The target is an N-acetyltransferase from Actinomycetota, and the binder is a nanobody; residues are numbered sequentially along each chain.
Target sequence: MASGRPSGARSTAPEERSPVESNPSSVVLETDRLVLRTLVPADLDALAALYADPEVRRYFPDGTRTRKETREELDWIIDVYYGRYGYGLWATVLKETGAFIGRCGLLPWEIEGRTEVEVAYLLDRSHWGRGLATEAARAIAGHAFATLPVDRLICLIDPENSASRNVATRLGMSLLWKDYVDEYGTCDVYALPRDGVLL
Starting nanobody sequence: QVQLVESGGGLVQPGGSLRLSCVASGFSSSSFTSNWFRQAPGKEREFVAGVRAKDGSTYYADSVKGRFTVSRDDAKNTVYLQMNSLKPEDTGVYYCKRRRRSPGMFLWGQGTQVTVSS

A model of the two together, with the target as the first chain:
């Protein structure tokens, strides 16, 4: 399960701009089996189905999302993440079937006074256990280092979430901070330096 | 359009009061922890006050405790900062911030100027 928990618009345009008119989907990157593309309003049903599943949201301290809450998050991704940062969470589409199977991407964070960029990955249950989250996360990390002026990437992972930790480990991440605490609980922070060959 | 807009700043004499507002647009902010920060000229942005999403509890920097009160009105998507007994050292640009975990989401407002001068 992806670390989407740590847990903001490039759009400075007036509110009269329609999401449909201003938000065509574009492909951000491809992998052997996946297409990662910008989310669009039409993705709401698929994203809502993903966020309504309590097993998918098991390690999210605020649990499942209603359709209204999912729409609010979708609007945030489009208006704030894409508009202000030029990155965010992307629709994750399986090439073989054309199906929306999750959302994966990059999230901005402020941690200990430092700006960080998180690699986040979340797939529906029917696609777990196939290496797809690792495949997405690797491609996302490469994209981030190629396009952003960051010296490392992070994942924030519930200590009990071994699946998410395994993805971070396969990416080559190492534990940076154990038991980082915020108002919703504890998480472990993993990091991957830009020189992924740190080894 | 997703945004936070602060208002209510201005010029006030020492000992006076101001009430700042932070209106969220384009999203329901009731699931977000809300914070107020301030930045004096030449200084770093510092925490002032907050209200937690989880239980609505409030918390304050020592320098403002007893003088400032944060509150929220979820129906208006607004968080307030009531500032009483203002001092010249309270002068600065006041920013509101909303943040939420899972996924990590945060947004800053653009700020409102508060000037306390004799």
């Amino acid at each position: 399960m992806a670390s989407g928990r740590p847990s903001g618009a490039r759009s400075t345009a007036p509110e009269e701009r329609s999401p449909v008119e201003s938000n065509p989907s574009s492909v951000v990157l491809e992998t052997d089996r996946l297409v990662l593309r910008t989310l669009v309003p039409a993705d709401l049903d698929a994203l809502a189905a993903l966020y309504a599943d309590p097993e998918v949201r098991r390690y999210f301290p605020d649990g499942t999302r209603t359709r209204k809450e999912t729409r609010e998050e979708l609007d945030w991704i489009i208006d704030v993440y894409y508009g202000r940062y030029g990155y965010g969470l992307w629709a994750t589409v399986l090439k073989e079937t054309g199906a929306f199977i999750g959302r994966c991407g990059l999230l901005p964070w402020e941690i200990e006074g430092r700006t960080e960029v998180e690699v986040a990955y979340l797939l529906d249950r029917s696609h777990w256990g196939r290496g797809l989250a690792t495949e997405a996360a690797r491609a996302i990390a490469g994209h981030a280092f190629a396009t952003l002026p960051v010296d490392r990437l992070i994942c924030l992972i519930d200590p009990e979430n071994s699946a998410s930790r395994n993805v971070a480990t396969r990416l080559g991440m190492s534990l940076l901070w154990k038991d980082y605490v915020d108002e919703y609980g504890t998480c472990d922070v993993y990091a991957l330096p830009r020189d992924g060959v740190l080894l | 359009q997703v945004q936070l807009v602060e208002s209510g700043g201005g010029l006030v004499q020492p000992g006076g009061s101001l009430r700042l507002s932070c209106v969220a647009s384009g999203f329901s902010s009731s699931s977000f922890t809300s914070n107020w920060f301030r930045q004096a000229p030449g200084k770093e942005r510092e925490f002032v006050a907050g209200v937690r999403a989880k239980d609505g509890s409030t918390y304050y920097a020592d320098s403002v405790k007893g003088r400032f009160t944060v509150s929220r009105d979820d129906a208006k998507n607004t968080v307030y900062l009531q500032m009483n007994s203002l001092k010249p050292e309270d002068t600065g640009v006041y920013y509101c911030k909303r943040r939420r975990r899972s996924p990590g989401m945060f947004l800053w407002g653009q700020g409102t100027q508060v000037t306390v001068s004799s």
Nothing here was measured in a laboratory: the structures are models, and each effect was called from a structure prediction model's own score for the interface.

Step 1 combined three changes to the starting design: F32D in CDR1, Y59L in CDR2 and S102A in CDR3. F32 had lain against the target's W76, Y59 made only slight contact with the target's E183, and S102 touched F60 while its backbone hydrogen-bonded to R65. Computed binding went down, and the starting design remained the incumbent. The model gave no reliable placement for the variant, so its new contacts cannot be read. A likely contributor is F32D, which put a small, charged side chain where an aromatic one had met a tryptophan.

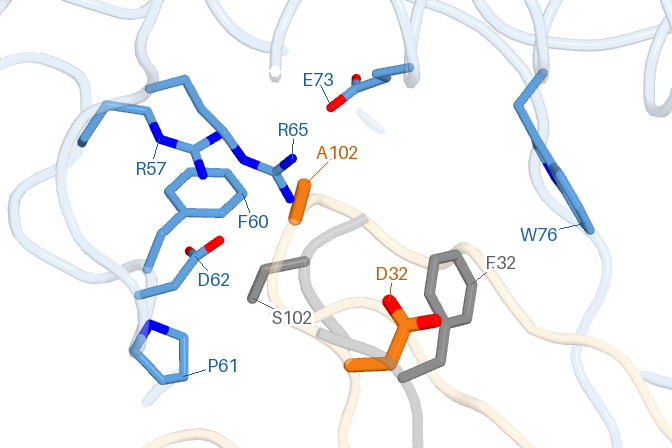
Close-up of S102A and F32D, with the old side chains in gray, the new ones in orange and the target's residues, including F60, R65 and W76, in blue. Each close-up shows one of several predicted models, with close polar atoms joined by dashes; only those that persist from model to model count as bonds in the text.

Step 2 brought S31A in CDR1 together with S102G and L107I in CDR3. S31 had no lasting contact with the target, S102 had the F60 and R65 contacts already described, and L107 rested on W76. With these changes, computed binding went down and the incumbent stood. The binding pose could not be trusted, and the old contacts do not show which of the three changes did the harm.

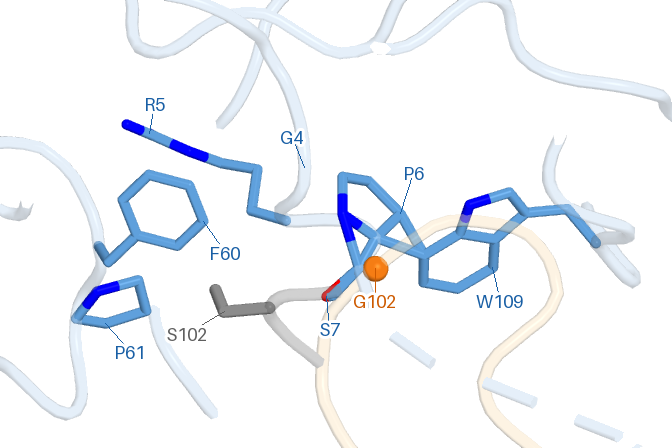
Close-up of S102G, laid onto the earlier design's pose, with the target's G4, R5, P6, S7, F60, P61 and W109.

Step 3 tried S28A and F32D in CDR1 with F106W in CDR3. S28 only grazed the target's E72, and F32 sat on W76. F106 was more deeply engaged, covering P108, W109 and E110. The result was another drop in computed binding, so the incumbent was kept. Again no dependable pose emerged. F32D may have contributed by removing an aromatic contact with W76, but F106W was never tested apart from it.

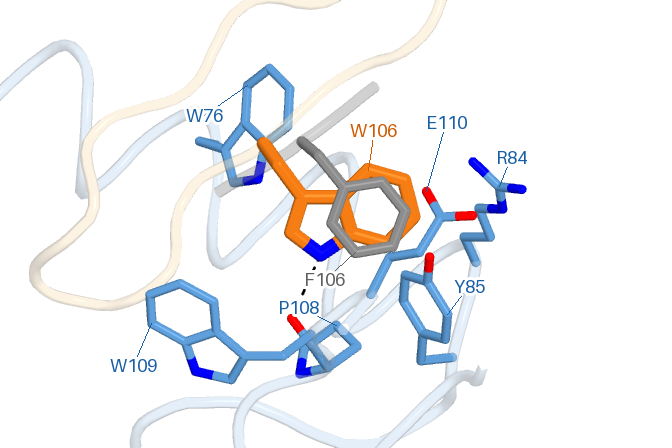
Close-up of F106W, with the target's W76, R84, Y85, P108, W109 and E110.

Step 4 made two CDR3 changes, S102G and F106D. The old S102 met F60 and R65, and the old F106 spread over P108, W109 and E110. Computed binding went down, and the incumbent was unchanged. The model's placement was too uncertain to give contacts. Aspartate at 106 would probably suit this patch poorly, since it swaps an aromatic ring for a negative charge near the target's acidic E110.

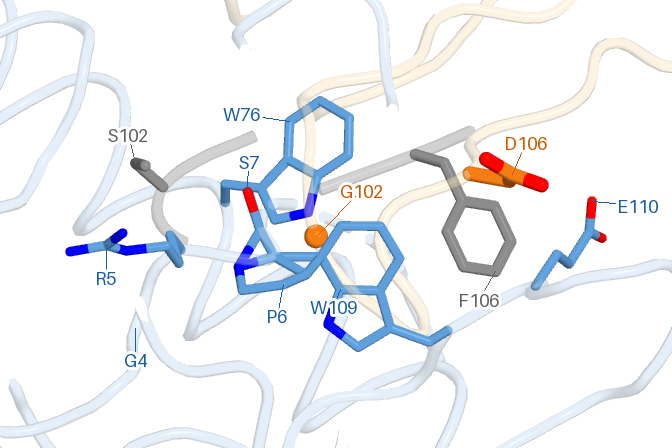
Close-up of S102G and F106D, laid onto the earlier design's pose, with the target's G4, R5, P6, S7, W76, W109 and E110.

Step 5 joined S28G in CDR1, R52Y in CDR2 and F106Y in CDR3. S28 and R52 made only marginal contact, with E72 and E183 respectively, whereas F106 held its place against P108, W109 and E110. Down went computed binding once more, and the incumbent stayed. No firm pose was available. F106Y is a mild change that keeps the aromatic ring, and the contacts do not identify the source of the loss.

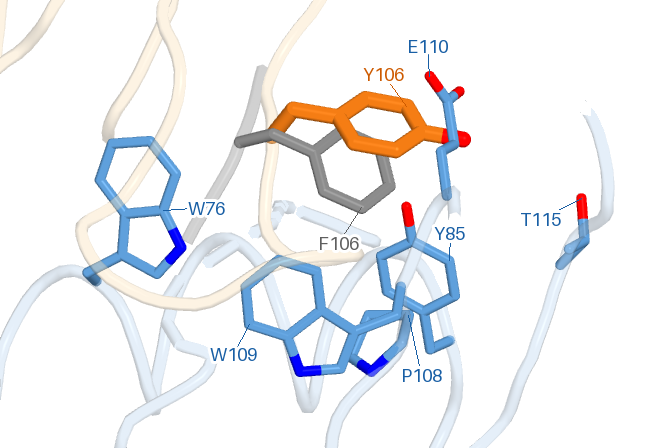
Close-up of F106Y, laid onto the earlier design's pose, with the target's W76, Y85, P108, W109, E110 and T115.

Step 6 paired S28Y in CDR1 with S102E and G104L in CDR3. S28 brushed E72, S102 contacted F60 and R65, and G104 contributed a backbone hydrogen bond to the target's Y81. Computed binding fell, leaving the incumbent in place. The modelled complex was not reliable enough to show what replaced those contacts, and the three changes cannot be told apart.

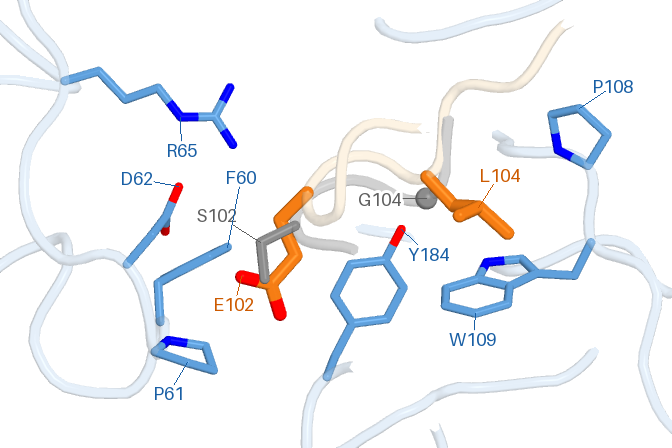
Close-up of S102E and G104L, with the target's F60, P61, D62, R65, P108, W109 and Y184.

Step 7 altered three CDR3 residues: R99K, R100D and P103Y. R99 formed a salt bridge with E183. R100 formed one with E73, although it also lay near the like-charged R65, and P103 packed against E73, L89 and L107. Computed binding declined, and the incumbent was retained. The new arrangement was not predicted with confidence. R100D probably hurt, because it set a negative charge where a positive one had paired with the acidic E73.

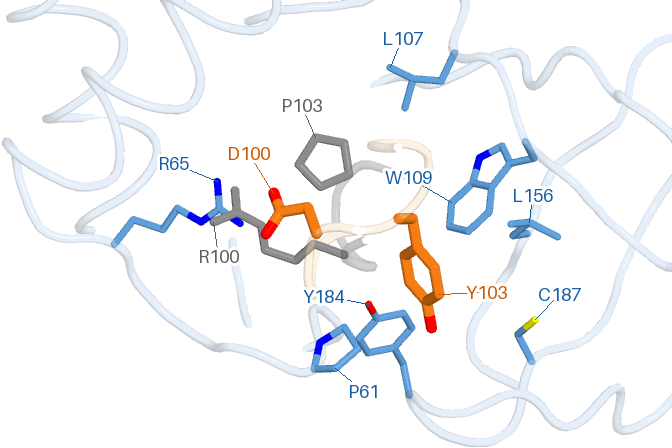
Close-up of P103Y and R100D, with the target's P61, R65, L107, W109, L156, Y184 and C187.

Step 8 made S31N in CDR1 and S102L in CDR3. S31 still had no steady partner on the target, while S102 touched F60 and used its backbone to bond R65. The outcome was lower computed binding and no new incumbent. The pose was again unclear. Leucine's lack of a polar group may suit position 102 poorly, but S31N was changed at the same time.

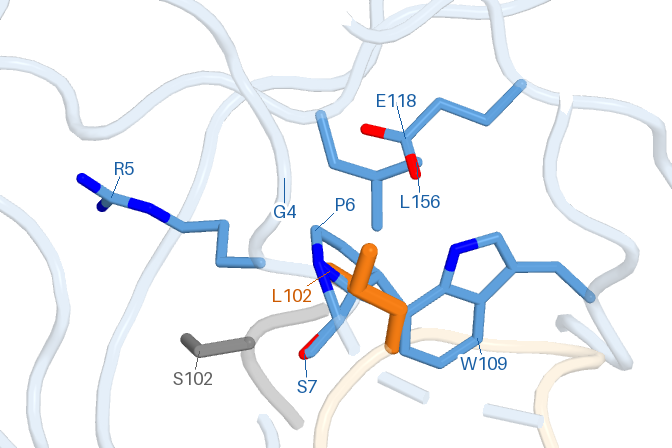
Close-up of S102L, laid onto the earlier design's pose, with the target's G4, R5, P6, S7, W109, E118 and L156.

Step 9 combined K54N and Y59V in CDR2 with R101Y in CDR3. K54 had no lasting contact and Y59 little more than a touch on E183. R101 did much more, packing on P61, W109, D182 and Y184 and forming a salt bridge with D182. Computed binding went down; the incumbent held. No trustworthy contacts could be drawn from the model. Losing the positive charge beside acidic D182 is a plausible reason, though not an isolated one.

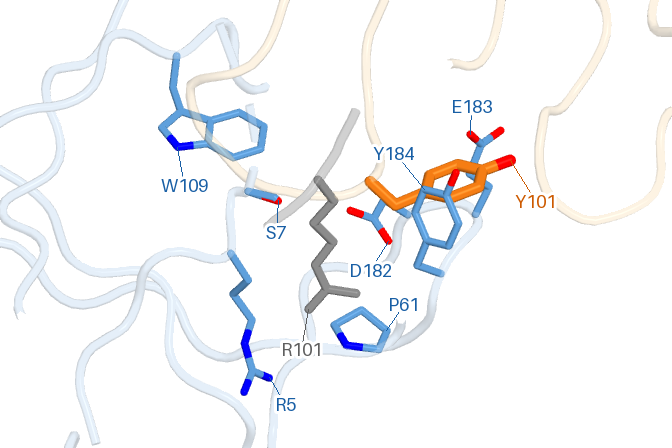
Close-up of R101Y, laid onto the earlier design's pose, with the target's R5, S7, P61, W109, D182, E183 and Y184.

Step 10 made two CDR3 changes, S102N and F106Y. S102 had its contacts with F60 and R65, and F106 its packing on P108, W109 and E110. This time computed binding went up, and the variant became the incumbent. Both new residues kept the old contacts. Elsewhere, T33 gained a hydrogen bond to Y184, while R99 packed on W109 and made a backbone hydrogen bond to Y184; R100 lost its salt bridge with E73. The gain may come from these knock-on contacts, as the changed residues show no new ones.

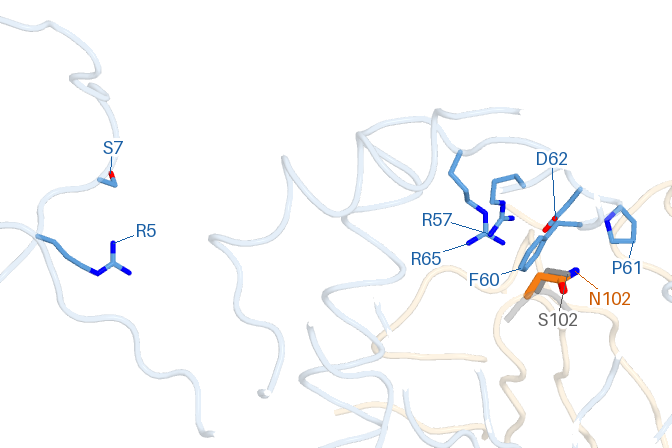
Close-up of S102N, with the target's R5, S7, R57, F60, P61, D62 and R65.

Step 11 added S31W in CDR1 and R99E and G104N in CDR3 to that design. S31 barely reached Y184. R99 packed on W109 and E183, formed salt bridges with D182 and E183 and made its backbone bond to Y184; G104 had only its backbone bond to Y81. Computed binding went up by a large margin, giving a new incumbent. The pose shifted. W31 packed on E69 and E72 and hydrogen-bonded to E72, while N104 kept the Y81 bond, packed on W109 and bonded to the backbone of P108. N102 now reached D62, but K97 lost its salt bridge with E110. Larger side chains at 31 and 104 probably helped by adding contact. The contacts do not explain a benefit from R99E, which left E99 touching Y184 but close to the like-charged E183.

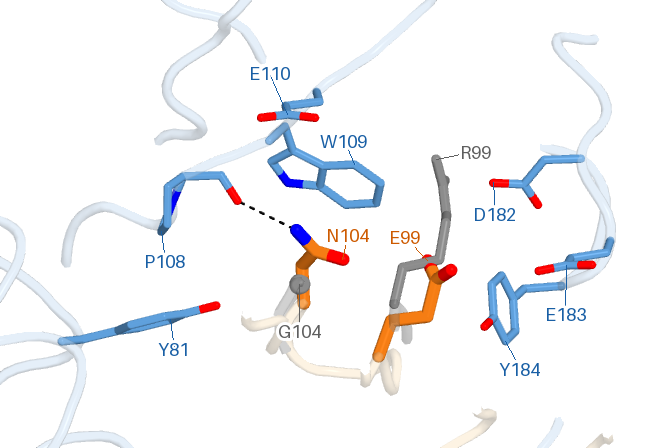
Close-up of R99E and G104N, with the target's Y81, P108, W109, E110, D182, E183 and Y184.

Step 12 placed S28T in CDR1, R52S in CDR2 and R101K in CDR3 on the new incumbent. S28 grazed E72 and R52 had no steady contact. R101 packed on W109 and Y184, bridged to D182 and hydrogen-bonded to R65 through its backbone. Computed binding went up, and this variant took over as incumbent. The pose moved again. T28 hydrogen-bonded to K68 and E72, S52 bonded to E183, and K101 kept everything but the D182 salt bridge. V2, in the framework, gained contacts with D79 and R84. The new polar contacts at 28 and 52 may have outweighed the lost bridge.

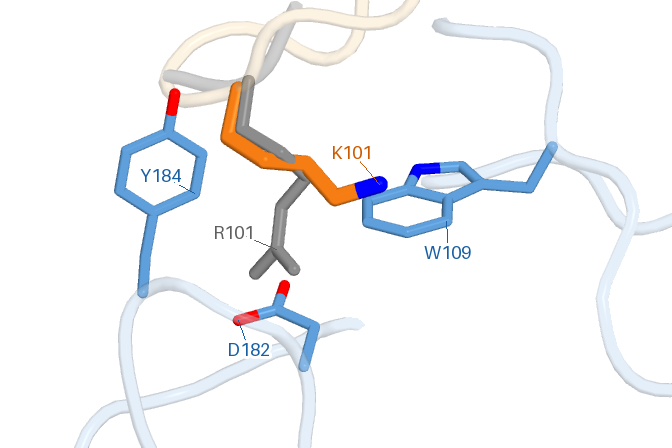
Close-up of R101K, with the target's W109, D182 and Y184.

Step 13 tested T28H in CDR1 with K101F in CDR3. T28 held K68 and E72 by hydrogen bonds, and K101 packed on W109 and Y184 with a backbone bond to R65. Computed binding went down sharply, and the incumbent survived. H28 had no steady contact, whereas F101 preserved all the contacts of K101. R100 also lost a salt bridge with E69, and V2 its backbone bond to D79. The lost hydrogen bonds at 28 are a likely cause, but a cost from removing the charge at 101 cannot be excluded.

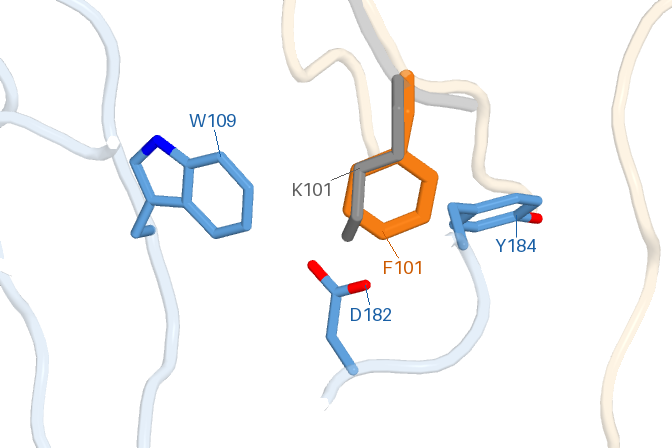
Close-up of K101F, with the target's W109, D182 and Y184.

Step 14 changed two CDR1 phenylalanines, F27R and F32V. Both had packed on the target's W76. Computed binding dropped steeply, and the incumbent was kept. The model no longer placed the binder with confidence. Replacing two aromatic side chains with a charged one and a smaller aliphatic one probably weakened the hold on W76, although their separate effects are unknown.

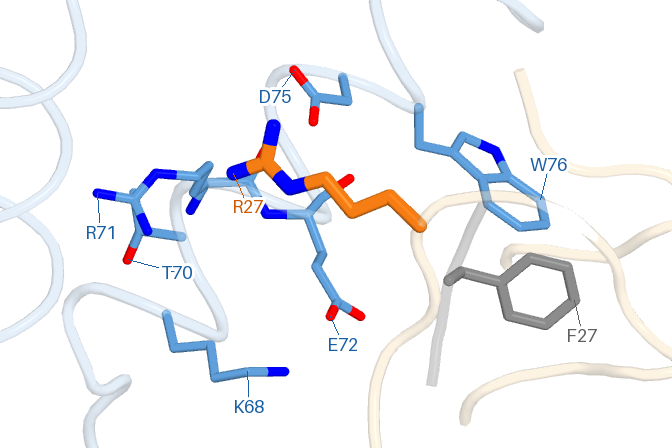
Close-up of F27R, laid onto the earlier design's pose, with the target's K68, T70, R71, E72, D75 and W76.

Step 15 made W31Y in CDR1 and K54R in CDR2. W31 packed on K68, E69 and E72, while K54 had slight contact with E183 and Y184. Computed binding was essentially unchanged, and the incumbent stayed. Y31 still packed on E69 and E72 and now hydrogen-bonded to K68; R54 packed on Y184 and bonded to the backbone of E183. The tyrosine probably served much as the tryptophan had, being aromatic too, and the added R54 contacts brought no visible gain.

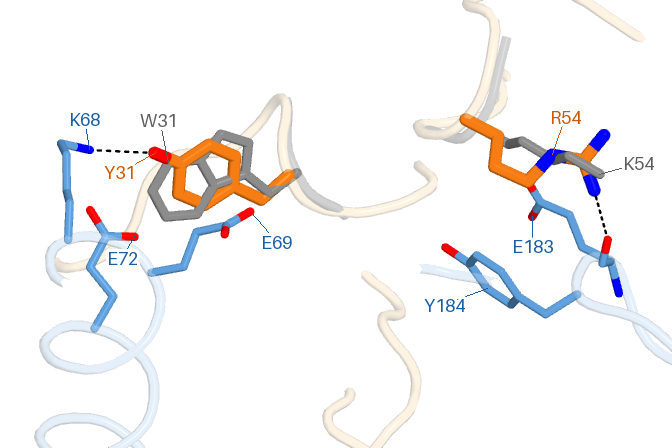
Close-up of W31Y and K54R, with the target's K68, E69, E72, E183 and Y184.

The best design overall was therefore the one from step 12, with computed binding far above that of the start and a confidently predicted interface.
Final nanobody sequence: QVQLVESGGGLVQPGGSLRLSCVASGFTSSWFTSNWFRQAPGKEREFVAGVSAKDGSTYYADSVKGRFTVSRDDAKNTVYLQMNSLKPEDTGVYYCKRERKNPNMYLWGQGTQVTVSS

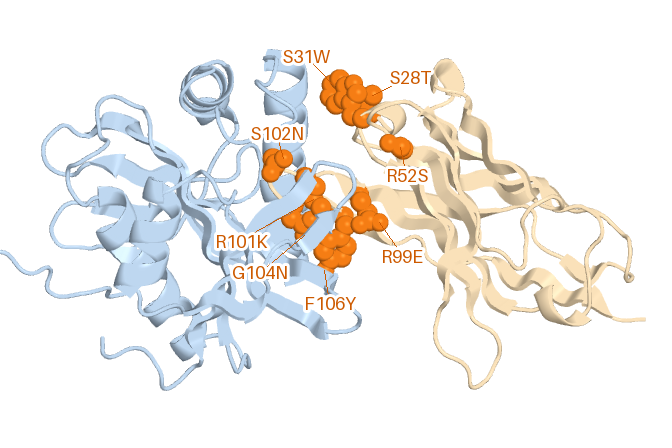
The whole final complex, with the target in pale blue, the binder in pale orange and the side chains that differ from the start as orange spheres.

For this target, the predictions favor a nanobody that grips the helix around W76 with CDR1 and lays CDR3 across W109 and its neighbors. Positions 27 and 32 favor phenylalanine against W76; every set of changes that replaced either one lowered computed binding. Position 31 favors a large aromatic, with tryptophan and tyrosine about equal in the final setting. Threonine looks best at 28, where it can hydrogen-bond to K68 and E72; alanine, glycine, tyrosine and histidine all appeared in losing sets.

In CDR3, asparagine is favored at 102, near F60, D62 and R65, and at 104, near P108 and W109. Alanine, glycine, leucine and glutamate at 102, and leucine at 104, came only with losses. Position 106 favors an aromatic: phenylalanine and tyrosine both served, aspartate is best avoided, and tryptophan remains unresolved. At 101, a positively charged residue is the safer choice, since tyrosine and phenylalanine occurred only in losing sets. P103 and R100 are best left alone on present evidence, which is a single combined test. Glutamate at 99 is compatible with the best design, but its own value is unproven. Most of these changes were made in company, so each preference is a modelled lead to be tested singly.